The target is tropinone reductase from flowering plants (Mesangiospermae), modelled as this sequence: MSETKLSLKDKRWSLHGMTALVTGGTRGLGHAIVEELAEFGAAVHICARSQEDIDKCLEQWKSKGLNVTGSVCDLLCSDQRKRLMETVGSIFQGKLNILVRFYT

The starting design is a 92-residue minibinder: SEYEELIEELARYLAELVEAAKKEPEKADEVIEKIVGTAGKIIKILLKKGKSKDRAYFVVIRLMNASGYWDKIPAKFRNKIMDKILEVFLRQ

The predicted pose of the binder on its target:
Amino acid sequence: MSETKLSLKDKRWSLHGMTALVTGGTRGLGHAIVEELAEFGAAVHICARSQEDIDKCLEQWKSKGLNVTGSVCDLLCSDQRKRLMETVGSIFQGKLNILVRFYT
Amino acid sequence: SEYEELIEELARYLAELVEAAKKEPEKADEVIEKIVGTAGKIIKILLKKGKSKDRAYFVVIRLMNASGYWDKIPAKFRNKIMDKILEVFLRQ
């Protein structure tokens, strides 16, 4: 059913092959943006301070077939930000197209 | 239409940034401000037409990708554009 509707969101409007990091993507506008990016084919990584919130969101997105990963990061900590970027680099093989920073 | 003209303008400024990044990187911030300004005008039109804030923001992301220039812009400039567009969006 949903496969036949994808023609209106064809290659011109698709985000397939795009990679994104959304900080604070477990709630609010960040959550909505993560979901839309992933629905249009982007690979999305999120971070938040709560592993529990991340796990809940990832389970919900997995059930929708969306390509989202996540890791804990306190963005106030420079060492954790460095580790986040190393994780993102590893997951996306050095390619990050879109960075959305809701929290600094 | 104004909307379609702004979309073409956005693509032209993205192309200009690709060239500036190669030849005159010191001018990149000026071109970035043009990109962000144009994106902001697009967001305002979409909000007036009744799109939600997240939908308007997402449309701008899709337009930049559809231009064909986004991947040719160095990551540091892409990140600055995204930060500034998010600031514009949050002020709406």

The site on the target is largely hydrophobic. It includes Leu29, Ala32, Ile33, Leu37 and Phe40 on a helical surface, Met18, Ile98, Leu99, Val100 and Phe102 on strands, and Trp13 and Leu15 in a loop. Glu36, Asn97 and Arg101 offer polar partners. The binder faces this surface with helices 3 and 4 and the loop between them.

All structures and binding effects here are computed, and none has been measured. Each mutant is compared with the parent sequence, meaning the best design up to that point.

## Mutant 1: D54A

Q: Is D54A beneficial, detrimental or neutral?

A: Highly beneficial, by prediction. Asp54 on binder helix 3 sits close to the target's Glu36, another negative charge. Alanine instead nestles against target Ala32 and Ile33, while binder Tyr57 and Ile61 gain contacts on a target strand. Relief of charge repulsion probably outweighs a few contacts lost elsewhere. D54A is carried forward.

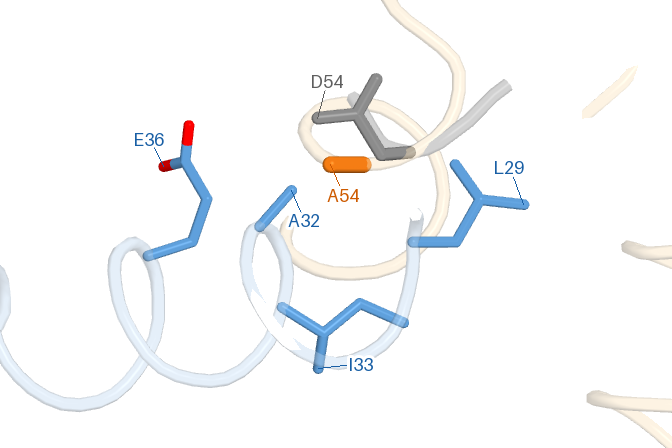
D54A, with the old side chain in gray, the new one in orange, and target Leu29, Ala32, Ile33 and Glu36 in blue. The close-ups each come from a single predicted structure, whose polar contacts are dashed; the text counts only contacts that most of the models share.

## Mutant 2: K51D and N79K

Q: How do K51D and N79K affect the bound state?

A: The modelled bound state is severely destabilised. In the parent sequence, loop residue Lys51 makes no lasting target contact, and Asn79 on helix 4 rests against target Leu99. The mutant cannot be placed reliably on the target. Lys79 might repel the target's nearby Arg101, but neither mutation can be blamed individually.

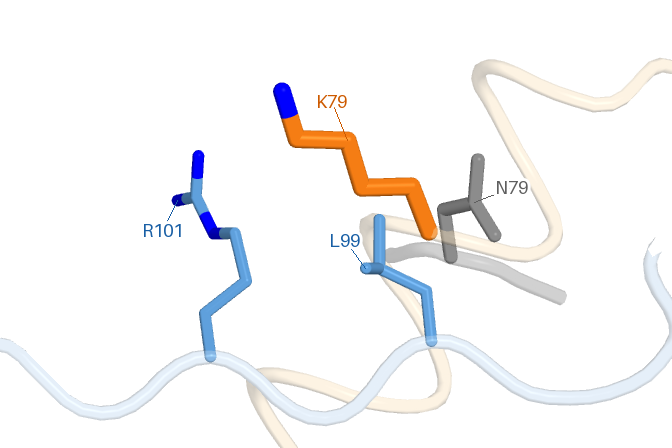
N79K beside target Leu99 and Arg101.

## Mutant 3: Y57W

Q: What does Y57W do to the strength of the complex?

A: It is predicted to weaken it. Tyr57 on binder helix 3 lies against target Ile33 and Val100. Tryptophan keeps both and also reaches Leu37, so the contacts alone do not explain the loss. The larger ring may fit less comfortably.

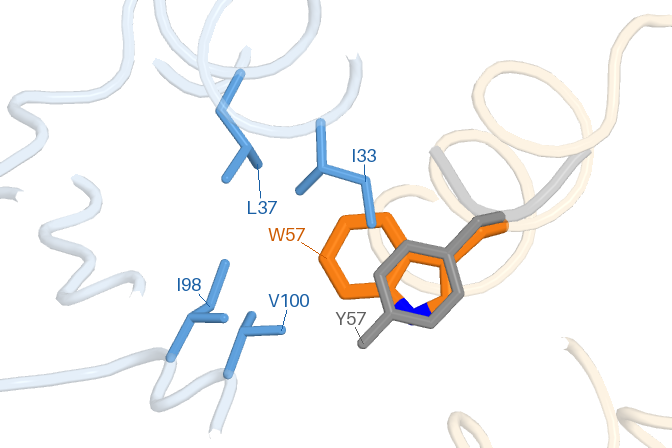
Y57W among target Ile33, Leu37, Ile98 and Val100.

## Mutant 4: R55E and D71S

Q: How does the mutant with R55E and D71S compare with the parent sequence in affinity?

A: Its predicted affinity falls short. Arg55 on binder helix 3 forms a salt bridge with target Glu36, whereas glutamate only grazes target Met1. In the binder's loop, serine gives up the hydrogen bond from Asp71 to target Asn97. Either loss could be responsible.

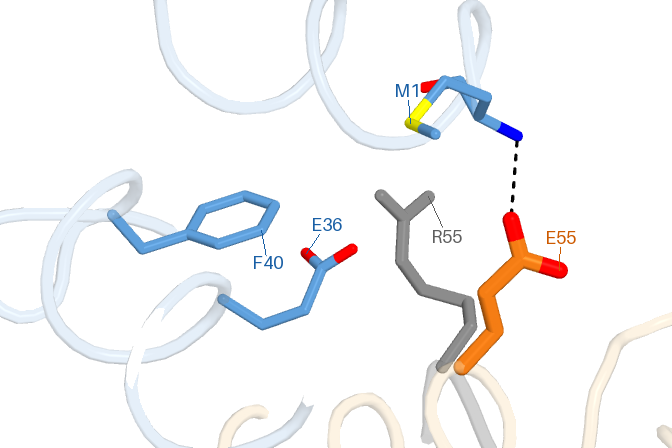
R55E with target Met1, Glu36 and Phe40.

## Mutant 5: E4V and D71Q

Q: Is the combination of E4V and D71Q beneficial, detrimental or neutral?

A: Strongly detrimental in the model. Glu4 on binder helix 1 has no stable contact with the target, while Asp71 hydrogen-bonds to target Asn97. No trustworthy bound arrangement emerges for the mutant, which leaves the cause unresolved.

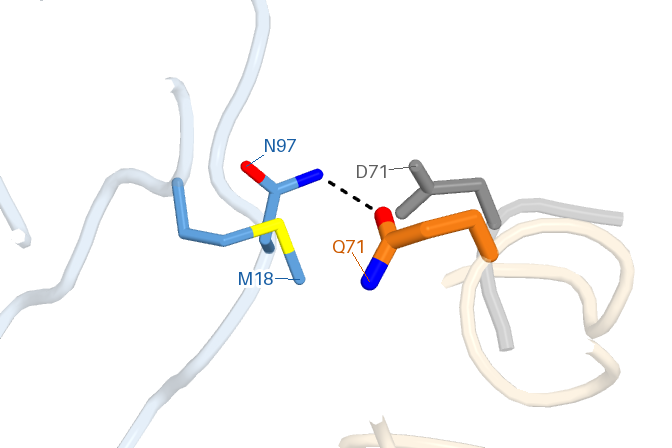
D71Q near target Met18 and Asn97.

## Mutant 6: D71Y

Q: How would you characterise the impact of D71Y on the bound state?

A: It is predicted to be greatly destabilised. Tyrosine trades the hydrogen bond with target Asn97 for contact with Met18, and binder Ile61 loses touch with target Ile98. A bulky ring in this loop may disturb the neighbouring packing.

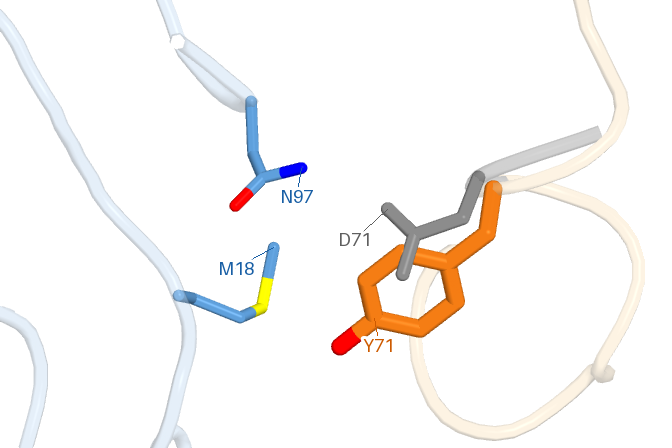
D71Y beside target Met18 and Asn97.

## Mutant 7: D71M

Q: What does D71M do to the strength of the complex?

A: It weakens the modelled complex. Methionine lies against target Asn97 but lacks the hydrogen bond that aspartate makes there, and that contact alone seems a poor substitute.

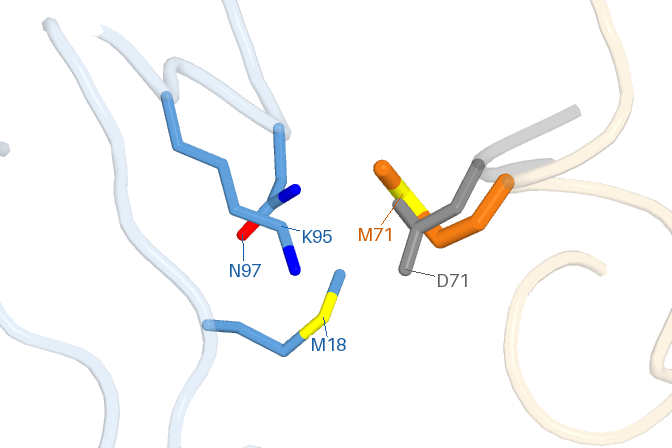
D71M with target Met18, Lys95 and Asn97.

## Mutant 8: A54Y

Q: How does the affinity of A54Y compare with that of the parent sequence?

A: It is expected to be lower. Binder Ala54 fits against target Ala32 and Ile33, whereas tyrosine touches Leu29 and Ala32. Some new contacts form, but binder Tyr57 loses target Val100, and binder Phe58 loses target Leu15 and Phe40. The large ring probably changes how helix 3 sits.

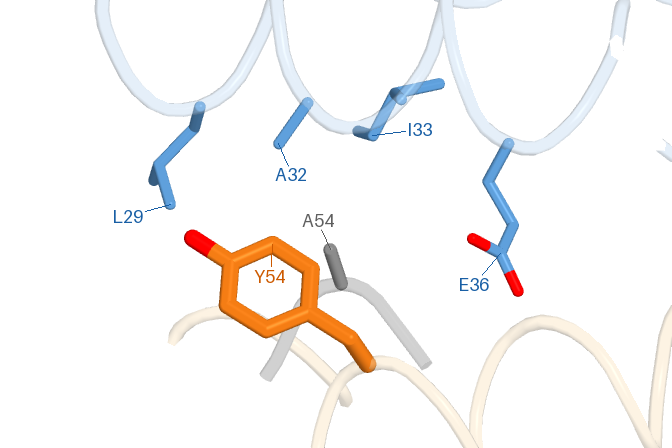
A54Y among target Leu29, Ala32, Ile33 and Glu36.

## Mutant 9: Y3I

Q: Which label suits Y3I: beneficial, detrimental or neutral?

A: Detrimental, as computed. Tyr3 on binder helix 1 only brushes target Met1 and Glu3, and isoleucine makes no persistent contact. Binder Asn65 gains a hydrogen bond to the backbone of target Ser14. These small changes offer no clear explanation.

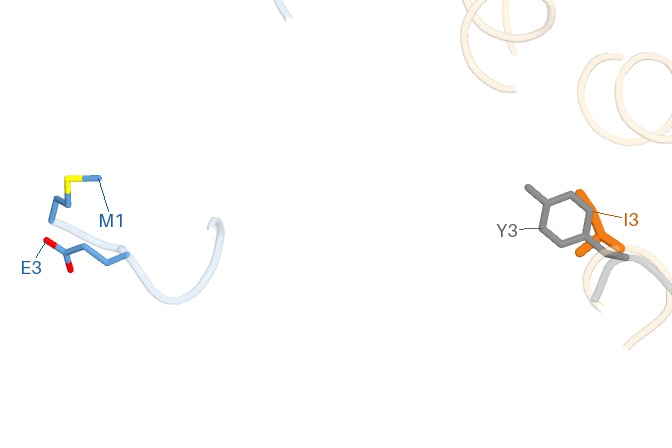
Y3I near target Met1 and Glu3.

## Mutant 10: R62I and L63I

Q: What is the impact of R62I and L63I on the bound state?

A: The modelled bound state is stabilised. On binder helix 3, Arg62 touches target Arg12, Trp13 and Leu15 and hydrogen-bonds to the backbone of the first two. Ile62 keeps only the packing with Trp13 and Leu15, and binder Phe58 regains target Leu37. Residue 63 has no lasting target contact before or after. Isoleucine at 62 plausibly suits this nonpolar patch, though the gain belongs to the pair. Both mutations are carried forward.

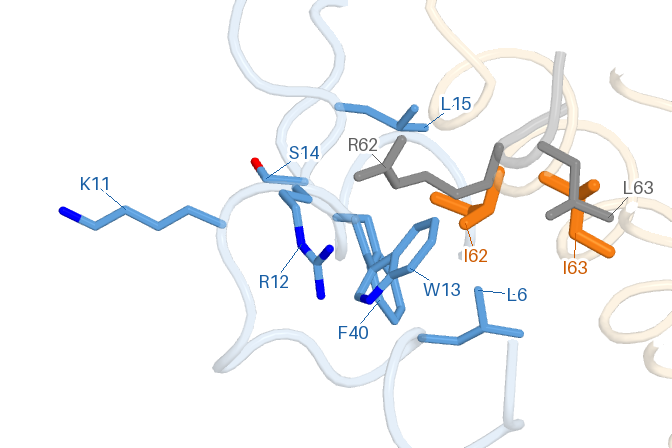
R62I and L63I with target residues including Arg12, Trp13, Leu15 and Phe40.

## Mutant 11: F58R and D71L

Q: What do F58R and D71L do to the strength of the complex?

A: They are predicted to strengthen it. Arg58 on binder helix 3 retains phenylalanine's contacts with target Glu36, Leu37 and Phe40 and adds a salt bridge to Glu36. Asp71 only skims target Met18 and Asn97 in this parent sequence, while leucine settles against both. Either change could outweigh the packing lost at binder Ile61, Asn65 and Phe89. Both mutations join the parent sequence.

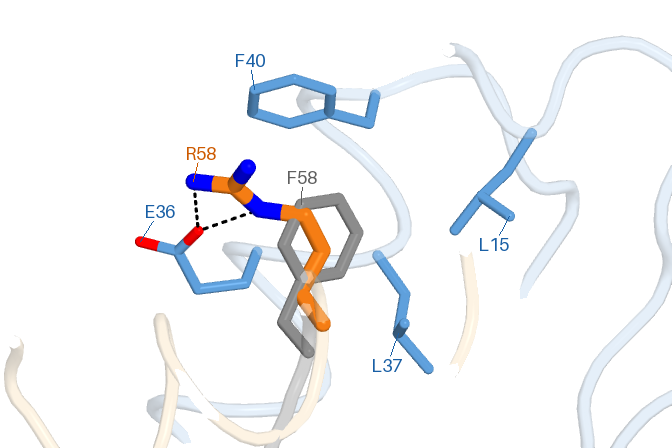
F58R among target Leu15, Glu36, Leu37 and Phe40.

## Mutant 12: I62T and N79L

Q: How does the mutant with I62T and N79L compare with the parent sequence?

A: It falls far short in predicted affinity. Binder Ile62 now spans target Trp13, Leu15 and Phe40, but the smaller, more polar threonine reaches only Trp13. Leucine at 79 keeps the contact with target Leu99 and adds Arg101. Lost packing at 62 is a plausible cause, although N79L may contribute.

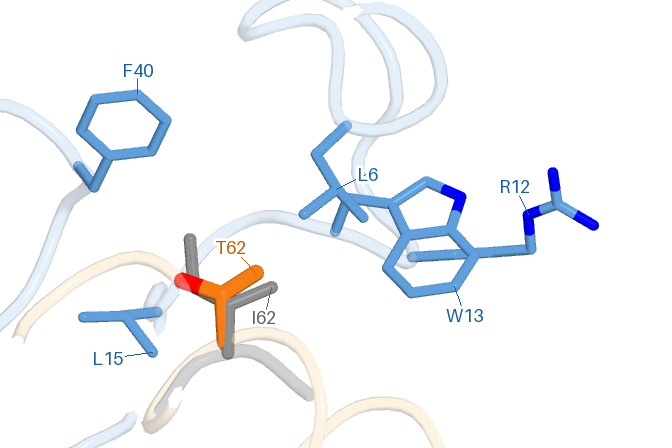
I62T with target residues including Trp13, Leu15 and Phe40.

## Mutant 13: I62R

Q: Is I62R beneficial, detrimental or neutral?

A: Detrimental, by prediction. Arginine keeps target Leu15 but loses Trp13 and Phe40, and binder Leu71 slips off target Met18. This single mutation suggests that covering the nonpolar patch matters.

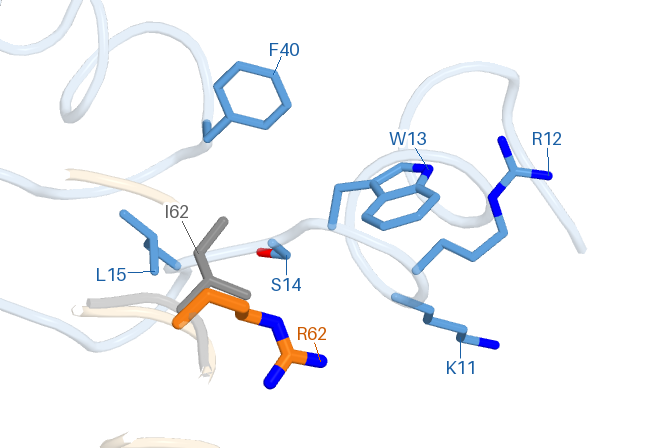
I62R with target residues including Arg12, Trp13, Leu15 and Phe40.

## Mutant 14: N79D

Q: How does N79D affect the bound state?

A: Its computed stability is essentially unaltered. Aspartate rests on target Leu99 just as the similarly sized asparagine does, and the new charge forms no salt bridge with target Arg101. The parent sequence keeps Asn79.

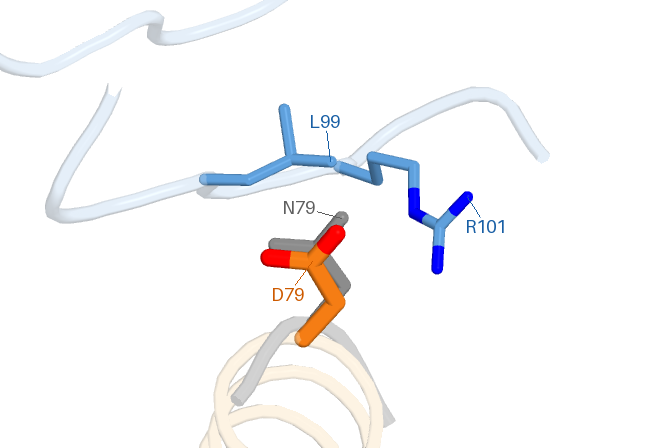
N79D beside target Leu99 and Arg101.

## Mutant 15: R58V

Q: What does R58V do to the strength of the complex?

A: It strengthens the modelled complex. Valine gives up the salt bridge but still touches target Glu36, Leu37 and Phe40. Binder Arg55 now reaches target Phe40, and binder Ile63 meets target Trp13. A compact side chain may let its neighbours sit closer, and Arg55 still supplies a charge partner for Glu36. R58V is carried forward.

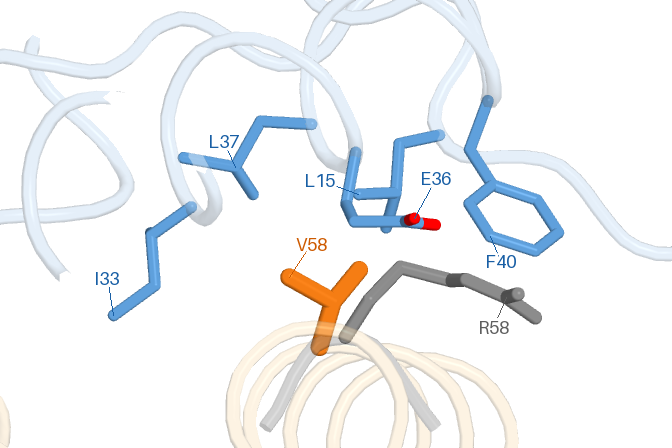
R58V among target Leu15, Ile33, Glu36, Leu37 and Phe40.

## Mutant 16: I62E

Q: How does I62E compare with the parent sequence in affinity?

A: The predictions match closely. Glutamate exchanges target Trp13 for Ser14 while keeping Leu15 and Phe40, and binder Asn65 gains contact with target Leu15. The nonpolar stem of glutamate may stand in for isoleucine. Ile62 stays.

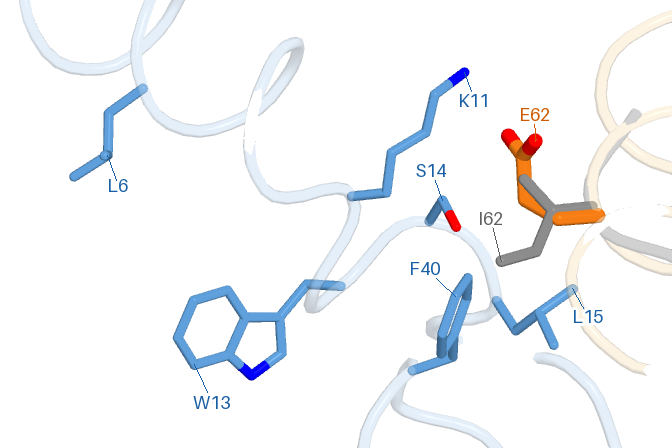
I62E with target residues including Trp13, Ser14, Leu15 and Phe40.

## Mutant 17: I62R alongside Val58

Q: With valine now at binder position 58, is I62R beneficial, detrimental or neutral?

A: Roughly neutral in the model. This time arginine preserves isoleucine's contacts with target Trp13, Leu15 and Phe40 and hydrogen-bonds to the Trp13 backbone. Its earlier penalty may reflect crowding or repulsion from binder Arg58, one helical turn away. The parent sequence is unchanged.

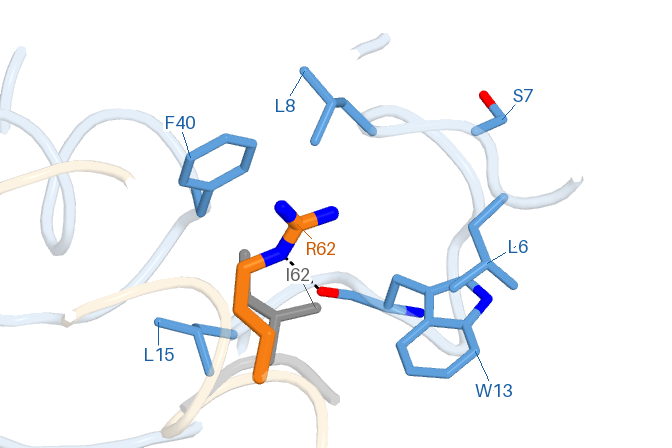
I62R with target residues including Leu8, Trp13, Leu15 and Phe40.

## The best design and what the target wants

Mutant 15 is the best of the series. It carries D54A, F58V, R62I, L63I and D71L relative to the start and is predicted to bind far better.

Its sequence is: SEYEELIEELARYLAELVEAAKKEPEKADEVIEKIVGTAGKIIKILLKKGKSKARAYVVVIIIMNASGYWLKIPAKFRNKIMDKILEVFLRQ

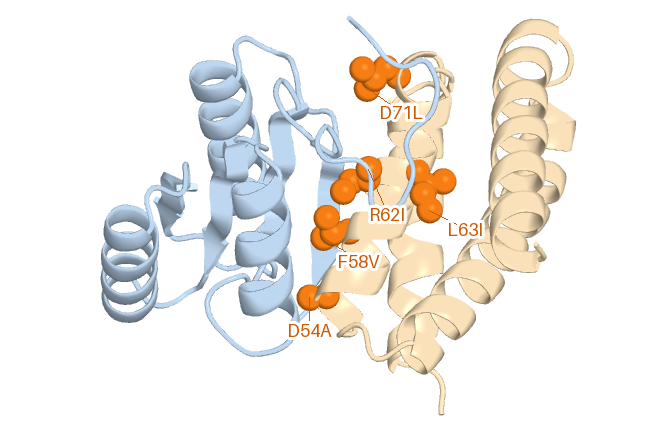
The final complex, with the target in pale blue, the binder in pale orange, and side chains that differ from the start as orange spheres.

The predictions favor a binder whose helix 3 lays compact side chains against the target's hydrophobic surface. The clearest preference is for a small, uncharged residue at binder position 54, against target Ala32 and Ile33. Tyrosine does better than tryptophan at 57, and valine better than arginine at 58, with binder Arg55 pairing with target Glu36. Position 62 appears to need enough reach to cover target Leu15 and Phe40. Isoleucine provides it, and alongside Val58 so do glutamate and arginine.

In the binder's loop, Leu71 covers target Met18 and Asn97, though its benefit is never isolated. On helix 4, binder Arg78 hydrogen-bonds to the backbone of target Leu96 and Asn97, Asp83 pairs with target Arg101, and Leu86 and Phe89 meet target Phe102 and Leu29 respectively. No mutant tests those residues. At binder position 79, asparagine and aspartate serve about equally against target Leu99.

The predictions argue against aspartate or a large ring at 54, extra bulk at 57, tyrosine or methionine at 71, isoleucine at 3, and arginines at both 58 and 62. Glutamate at 55, threonine at 62, serine or glutamine at 71, and lysine or leucine at 79 also deserve caution, although each appears only in a double mutant.